Minibinder variants against ribonuclease VapC

A methionine on a target helix offers a flexible, nonpolar side chain to the binder at this site on ribonuclease VapC from the Patescibacteria group. The binder is a 63-residue miniprotein that meets it mainly through two helices. Every complex described here is modeled, and every binding outcome is a prediction drawn from those models, with nothing measured.

Target sequence: MKSYLIETSVIIDYLKGKEQAKILVDSLKGHLTSSYFCLAELYEGIRRVKEHKTHEQAALMYFHSLRIVYGLDMQIAKKFGELRARLKKHGAVIEDIDLFLAATCLVYDLTLVTFNKRHFSHVEELEIL

Starting binder: QIKRYRLEGASPAARYIFRRVQRRYFEEGGPENERLYLRAIALARENGFPVLAAPDEEDDDDW

Predicted complex (target, then binder):
């Protein structure tokens, strides 16, 4: 059964009720996962809304609905370093959080689900939906 | 089999997510979907949302 890592851009739109995100996520046949790095990005955004507690509750309900929420571990750290070194050798720039998500997907054999595919284009072995 | 519940007082997003988890439990079953449904119920109660028994929505929708 296929496993998916749902990335921050998709989660944001899903929680806002955007039709495209709802169709995308609800169509996935398999295990839904994400990362605590994505939750950290969500908390950054949640801090500026008036109904902070309501938005936080929805985000936590969403994260608790996922099969696994990945953190940082030894294998992810090793993969991150390997990818960063390779990318630097080719002059490619990618944000740290995005690279951690890519590393997580490669270590645990996950398909990345994102609205920002261009951010990940330099990691060619990454399966992106 | 775990009862079919609905949330009250929760945001539309939270209710939508709860129903997705519930739907997968009833439609697909299995220990993973059961665990996730139980977690969703516990989280809703922990946050003070009324978790109320509801009729089987598929049976009601057939009326």
């Amino acid at each position: 059964m296929k496993s998916y890592l749902i990335e921050t851009s998709v989660i944001i739109d899903y929680l806002k009720g955007k039709e495209q995100a709802k169709i995308l996520v609800d169509s996935l046949k398999g295990h839904l996962t994400s990362s605590y790095f994505c939750l950290a990005e969500l908390y950054e955004g949640i801090r500026r809304v008036k109904e902070h507690k309501t938005h936080e509750q929805a985000a936590l309900m969403y994260f608790h609905s996922l099969r696994i929420v990945y953190g940082l571990d030894m294998q992810i750290a090793k993969k991150f370093g390997e990818l960063r070194a390779r990318l630097k050798k080719h002059g490619a720039v990618i944000e740290d959080i995005d690279l951690f998500l890519a590393a997580t997907c490669l270590v645990y054999d996950l398909t990345l689900v994102t609205f920002n595919k261009r951010h990940f284009s330099h990691v060619e072995e990454l399966e992106i939906l | 089999q775990i009862k079919r519940y609905r949330l009250e007082g929760a945001s539309p997003a939270a209710r939508y997510i709860f129903r997705r988890v519930q739907r997968r439990y009833f439609e697909e079953g299995g220990p993973e979907n059961e665990r996730l449904y139980l977690r969703a119920i516990a989280l809703a109660r922990e946050n003070g949302f009324p978790v109320l028994a509801a009729p089987d929505e598929e049976d009601d929708d057939d009326w």

In the starting binder's first helix, A13, Y16, I17, R20, V21 and R24 face a target surface that includes Y14, L15, D26, G30, S65 and the methionine, M61. The second helix lies along target M61, H64 and R67, and binder loop residue F49 rests on target Q57. Each mutant is built on the running best and compared with it.

Once S11Y is introduced, the predicted interaction with the target weakens sharply. Binder S11 sits in a loop, grazing target T54 and A58. With tyrosine there, the binder cannot be placed reliably, so new contacts are unknown. The ring may need more room than this spot offers.

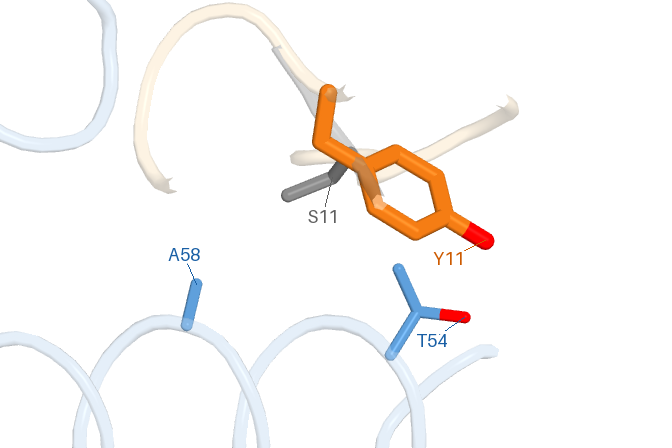
Binder edit S11Y beside target T54 and A58, with the old side chain in gray, the new one in orange and target residues in blue. Throughout, dashed lines are the polar contacts of just the one model drawn; the text goes by what most predictions agree on, which may be fewer bonds.

Given E32H, binding is expected to diminish. Binder E32, in the second helix, lies against target R67 and forms a salt bridge with it. The mutant's placement is uncertain, but a mostly neutral histidine would plausibly be a poorer partner for arginine.

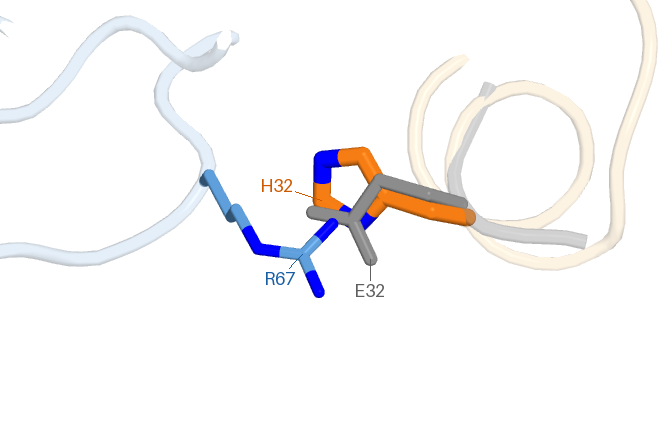
Binder edit E32H beside target R67.

The predicted affinity conferred by Y16H exceeds that of the running best. In the first helix, the tyrosine lies against target Y14, K22 and D26 and hydrogen bonds to D26. Histidine keeps that bond and the Y14 contact. Binder I17 loses its packing with target Y14, and binder R20 loses its bond to the target V25 backbone and its packing with D26. The smaller ring may hold the bond more comfortably, though these losses do not explain a gain. Y16H is carried forward.

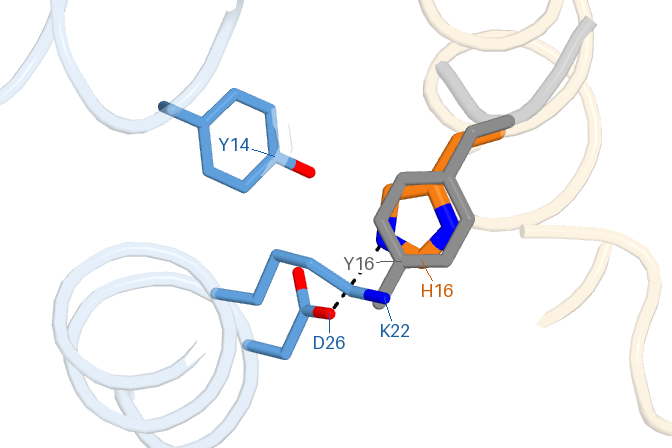
Binder edit Y16H with target Y14, K22 and D26.

With L36A in place, the modeled interaction becomes much weaker. Binder L36, in the second helix, rests on target S65, whereas alanine only brushes H64 and S65. Binder H16 also leaves target Y14, and binder R24 loses its bond to the target G30 backbone. New packing of binder R20 and L43 against target D26 and L60, respectively, does not compensate. The leucine's bulk probably helps seat both helices.

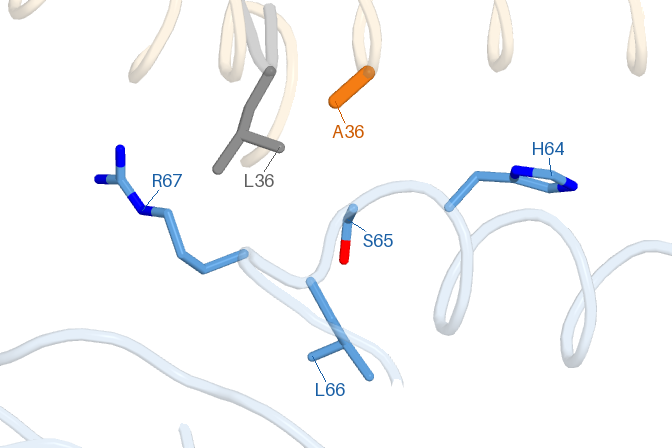
Binder edit L36A near target H64, S65, L66 and R67.

Given R24D/L36I, the expectation is greatly diminished binding. In the first helix, aspartate gives up the arginine's hydrogen bond to the target G30 backbone and finds no lasting partner. Isoleucine still meets target S65, but binder R35 loses its bond to the target R67 backbone, while binder R20 regains packing against target D26. Either the charge reversal or the branched isoleucine could be responsible.

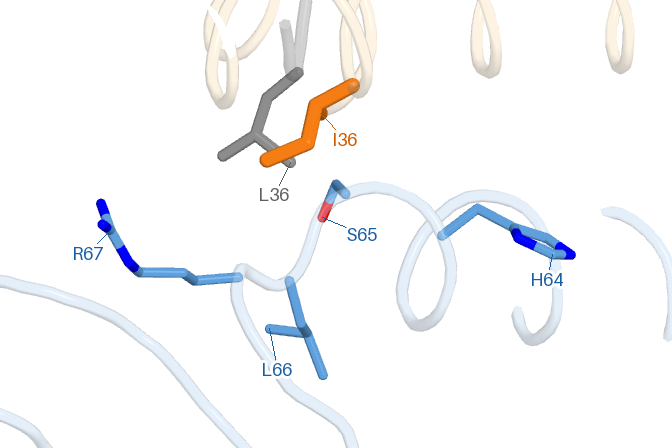
Binder edit L36I near target H64, S65, L66 and R67.

The computed affinity with A13F falls far below that of the running best. Binder A13, in the first helix, sets its methyl group against target L15. The phenylalanine mutant yields no dependable bound arrangement, which suggests that the helix passes too close to the target to admit a ring.

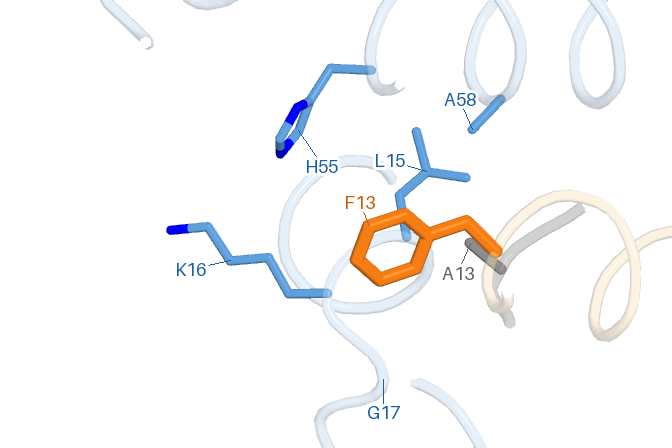
Binder edit A13F among target L15, K16, G17, H55 and A58.

Once L7Q is made, the predicted interaction weakens. Leucine and glutamine at this binder strand position both only skim target M61, and binder I17 gains contact with target Y14. The contacts do not account for the decline, though a polar residue here might support the binder's own fold less well.

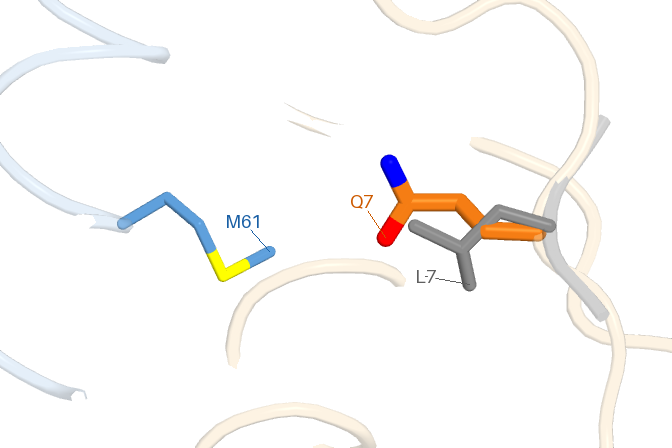
Binder edit L7Q beside target M61.

Given I17D, modeled binding is much diminished. Binder I17, in the first helix, nestles against target M61 and Y62. Aspartate instead touches target Y14 and hydrogen bonds to Y14 and S65. Binder A14 and F49 pick up target M61, while binder V21 loses target S65. The new bonds probably cannot repay the cost of taking a charge out of water into fairly nonpolar surroundings.

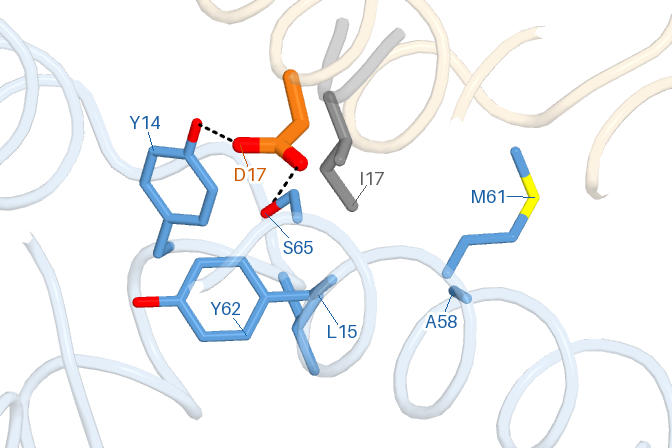
Binder edit I17D among target Y14, L15, A58, M61, Y62 and S65.

The affinity predicted for I17T surpasses that of the running best. Threonine keeps the isoleucine's contact with target M61, gives up Y62 and adds a hydrogen bond to Y14. Binder A14 now meets target A58, and binder R20 meets target V25. An uncharged side chain with both a methyl and a hydroxyl appears to suit this mixed patch. I17T joins Y16H in the running best.

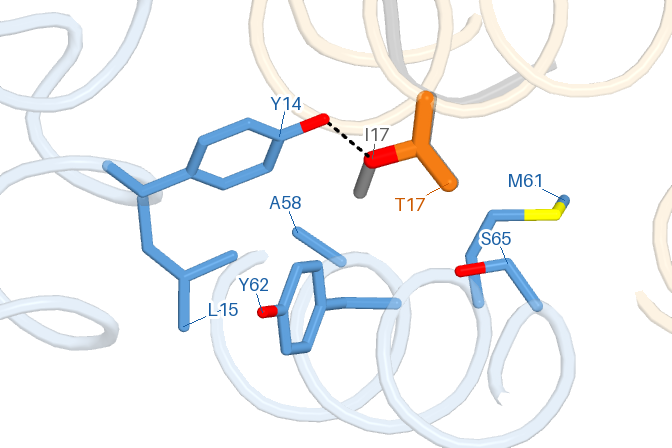
Binder edit I17T among target Y14, L15, A58, M61, Y62 and S65.

When V21S is introduced, the computed interaction weakens. Binder V21, in the first helix, presses on target S65, which serine scarcely reaches. Farther away, binder N47 and F49 both lose target Q57. The valine's nonpolar bulk may help set the binder's angle on the target.

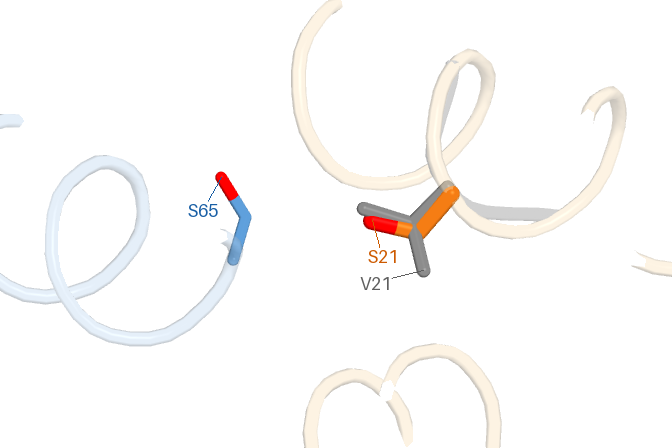
Binder edit V21S beside target S65.

Given R24K/N47I, binding is expected to be about unaltered. Lysine keeps the positive charge but loses the bond to the target G30 backbone, only grazing L28 and G30. In the second helix, isoleucine retains the asparagine's contact with target Q57 and adds M61, which binder A14 also reaches. The edits may each be neutral or may offset one another, and neither is kept.

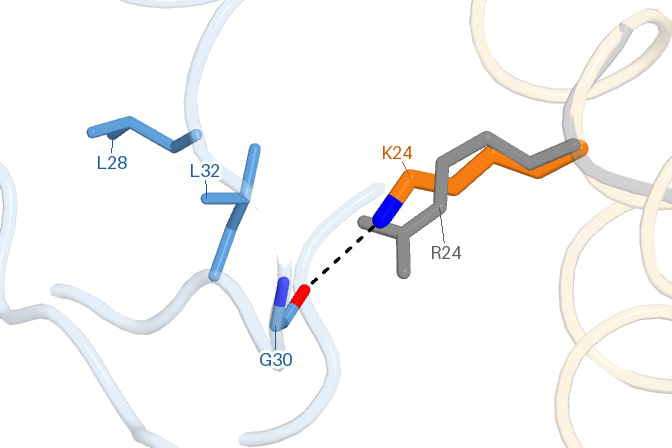
Binder edit R24K near target L28, G30 and L32.

The modeled affinity conferred by R24M trails that of the running best by a wide margin. The bond to the target G30 backbone disappears with no stable contact in its place, and binder R20 comes away from target V25. Methionine is long but has neither a charge nor a hydrogen bond donor in its side chain, so length alone seems insufficient.

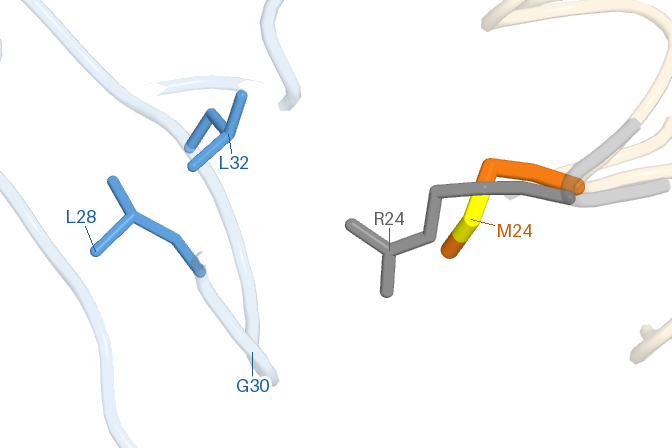
Binder edit R24M near target L28, G30 and L32.

Once N47H is introduced, the predicted interaction persists essentially unchanged. Histidine lies against target Q57 just as asparagine does, and the ring seems to add nothing. The running best keeps N47.

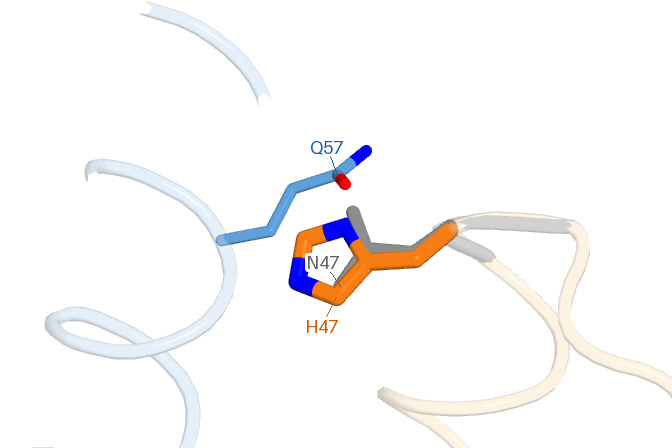
Binder edit N47H beside target Q57.

Given A13L, expected binding drops steeply. Where alanine fits against target L15, leucine leaves the binder without a trustworthy placement. Together with the phenylalanine result, this points to a size limit that applies to aliphatic and aromatic side chains alike.

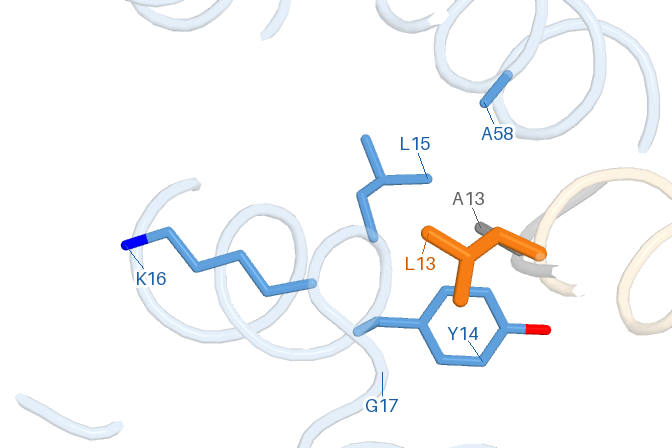
Binder edit A13L among target Y14, L15, K16, G17 and A58.

The computed affinity conferred by A14M exceeds that of the running best. Binder A14, in the first helix, touches target A58. Methionine holds that contact and extends to target M61. Its flexible chain likely covers nonpolar surface that alanine leaves open. A14M is carried forward with Y16H and I17T.

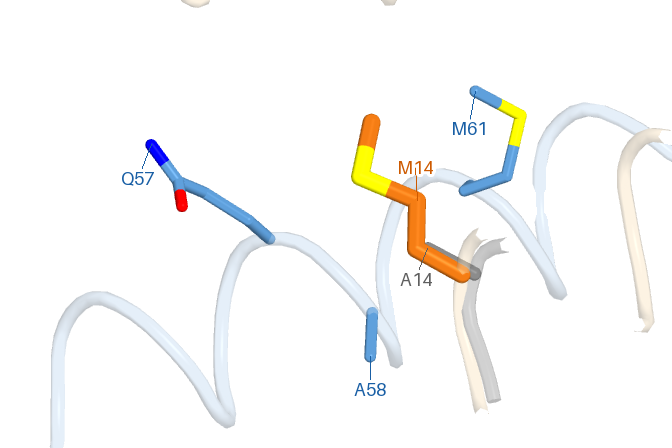
Binder edit A14M with target Q57, A58 and M61.

Once R24E is introduced, the predicted interaction weakens. Glutamate loses the arginine's hydrogen bond to the target G30 backbone and makes no persistent contact of its own. Binder R20 also loses both its packing and its salt bridge with target D26. A carboxylate cannot donate a hydrogen bond to a backbone carbonyl, and this one may also draw binder R20, one helical turn away, from its target partner.

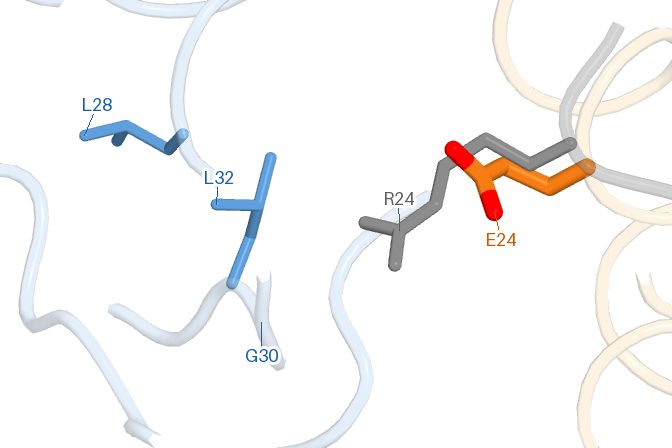
Binder edit R24E near target L28, G30 and L32.

Given H16R/F49W, modeled binding is greatly diminished. Arginine still lies against target Y14 and K22, but exchanges the histidine's bond to D26 for bonds to the Y14 and L15 backbone, and puts a positive charge near that of K22. Binder T17 loses its bond to target Y14 and gains Y62, while binder R20 loses packing against target D26. In the loop, tryptophan meets target Q57 as phenylalanine does. Repulsion and disturbed hydrogen bonds are plausible causes, but a cost from tryptophan cannot be excluded.

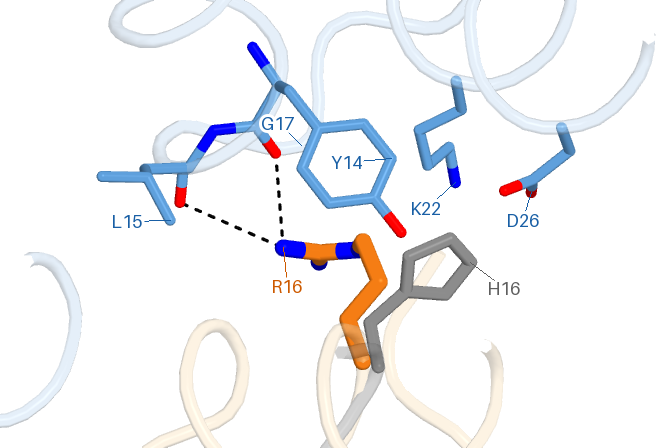
Binder edit H16R among target Y14, L15, G17, K22 and D26.

The expected affinity with R20T trails that of the running best. From the first helix, binder R20 hydrogen bonds to target Y14 and S65, lies across V25 and D26, and forms a salt bridge with D26. Threonine makes only glancing contact with target Y14 and D26, and binder T17 again trades its bond to target Y14 for contact with Y62. A short, neutral side chain apparently cannot span these partners.

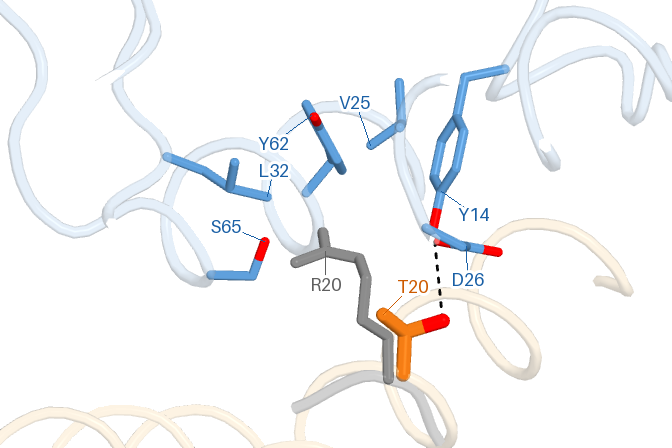
Binder edit R20T among target Y14, V25, D26, L32, Y62 and S65.

With A40I/N47L in place, the predicted interaction strengthens. Both edits lie in the second helix. Binder A40 hardly reaches target M61, whereas isoleucine fits against both M61 and S65. Leucine stays on target Q57 but gives up the asparagine's hydrogen bond to it, and binder R39 gains a bond to the target L66 backbone. Fuller packing at position 40 is a plausible reason, although neither edit is tested alone. Both are kept.

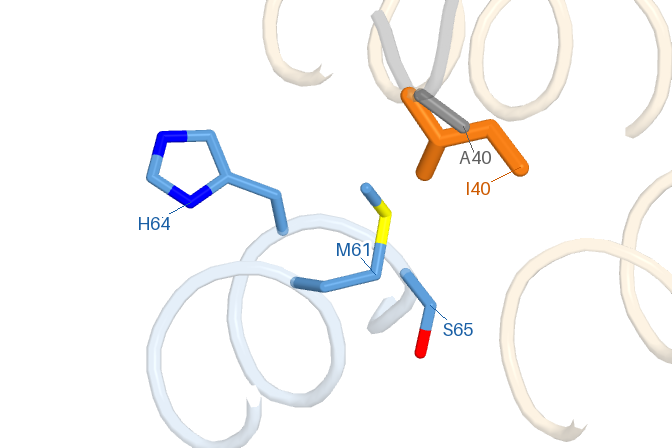
Binder edit A40I with target M61, H64 and S65.

The overall best design is A14M/Y16H/I17T/A40I/N47L. Its predicted binding is far better than that of the start, and its interface is modeled with confidence.

Final binder: QIKRYRLEGASPAMRHTFRRVQRRYFEEGGPENERLYLRIIALARELGFPVLAAPDEEDDDDW

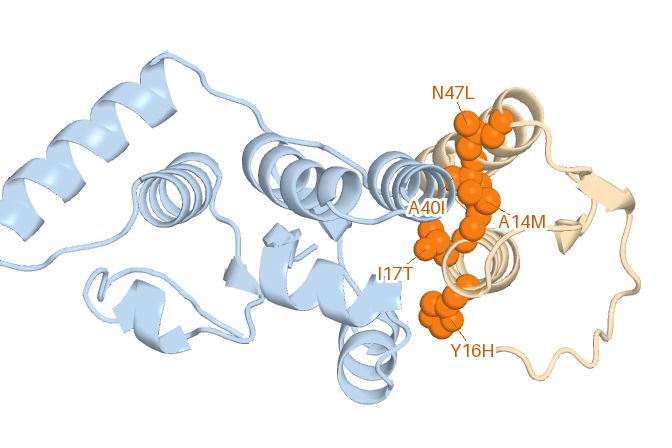
The whole final complex, with the target in pale blue, the binder in pale orange and side chains that differ from the start as orange spheres.

For this target, the predictions favor a binder that surrounds target M61 with nonpolar groups, supplied here by binder M14, I40, L43 and the partly nonpolar T17. They also favor keeping binder V21 and L36 near target S65. Binder position 47, beside target Q57, appears tolerant of several side chains.

Around target Y14 and D26, the preference is for well-placed polar groups on the binder: histidine at 16, neutral threonine at 17 and a long arginine at 20. Binder position 24 does best with a positive side chain toward the target G30 backbone, with arginine making the bond and lysine tested only alongside another edit. Target R67 is met by an acidic residue at binder position 32, while binder R35 and R39 bond to the target backbone along H64 to R67.

The predictions disfavor bulk at binder positions 11 and 13, a negative charge at 17, neutral or acidic replacements at 24, glutamine at 7, and smaller side chains at 20, 21 and 36. With less certainty, they also argue against placing a positive charge beside target K22.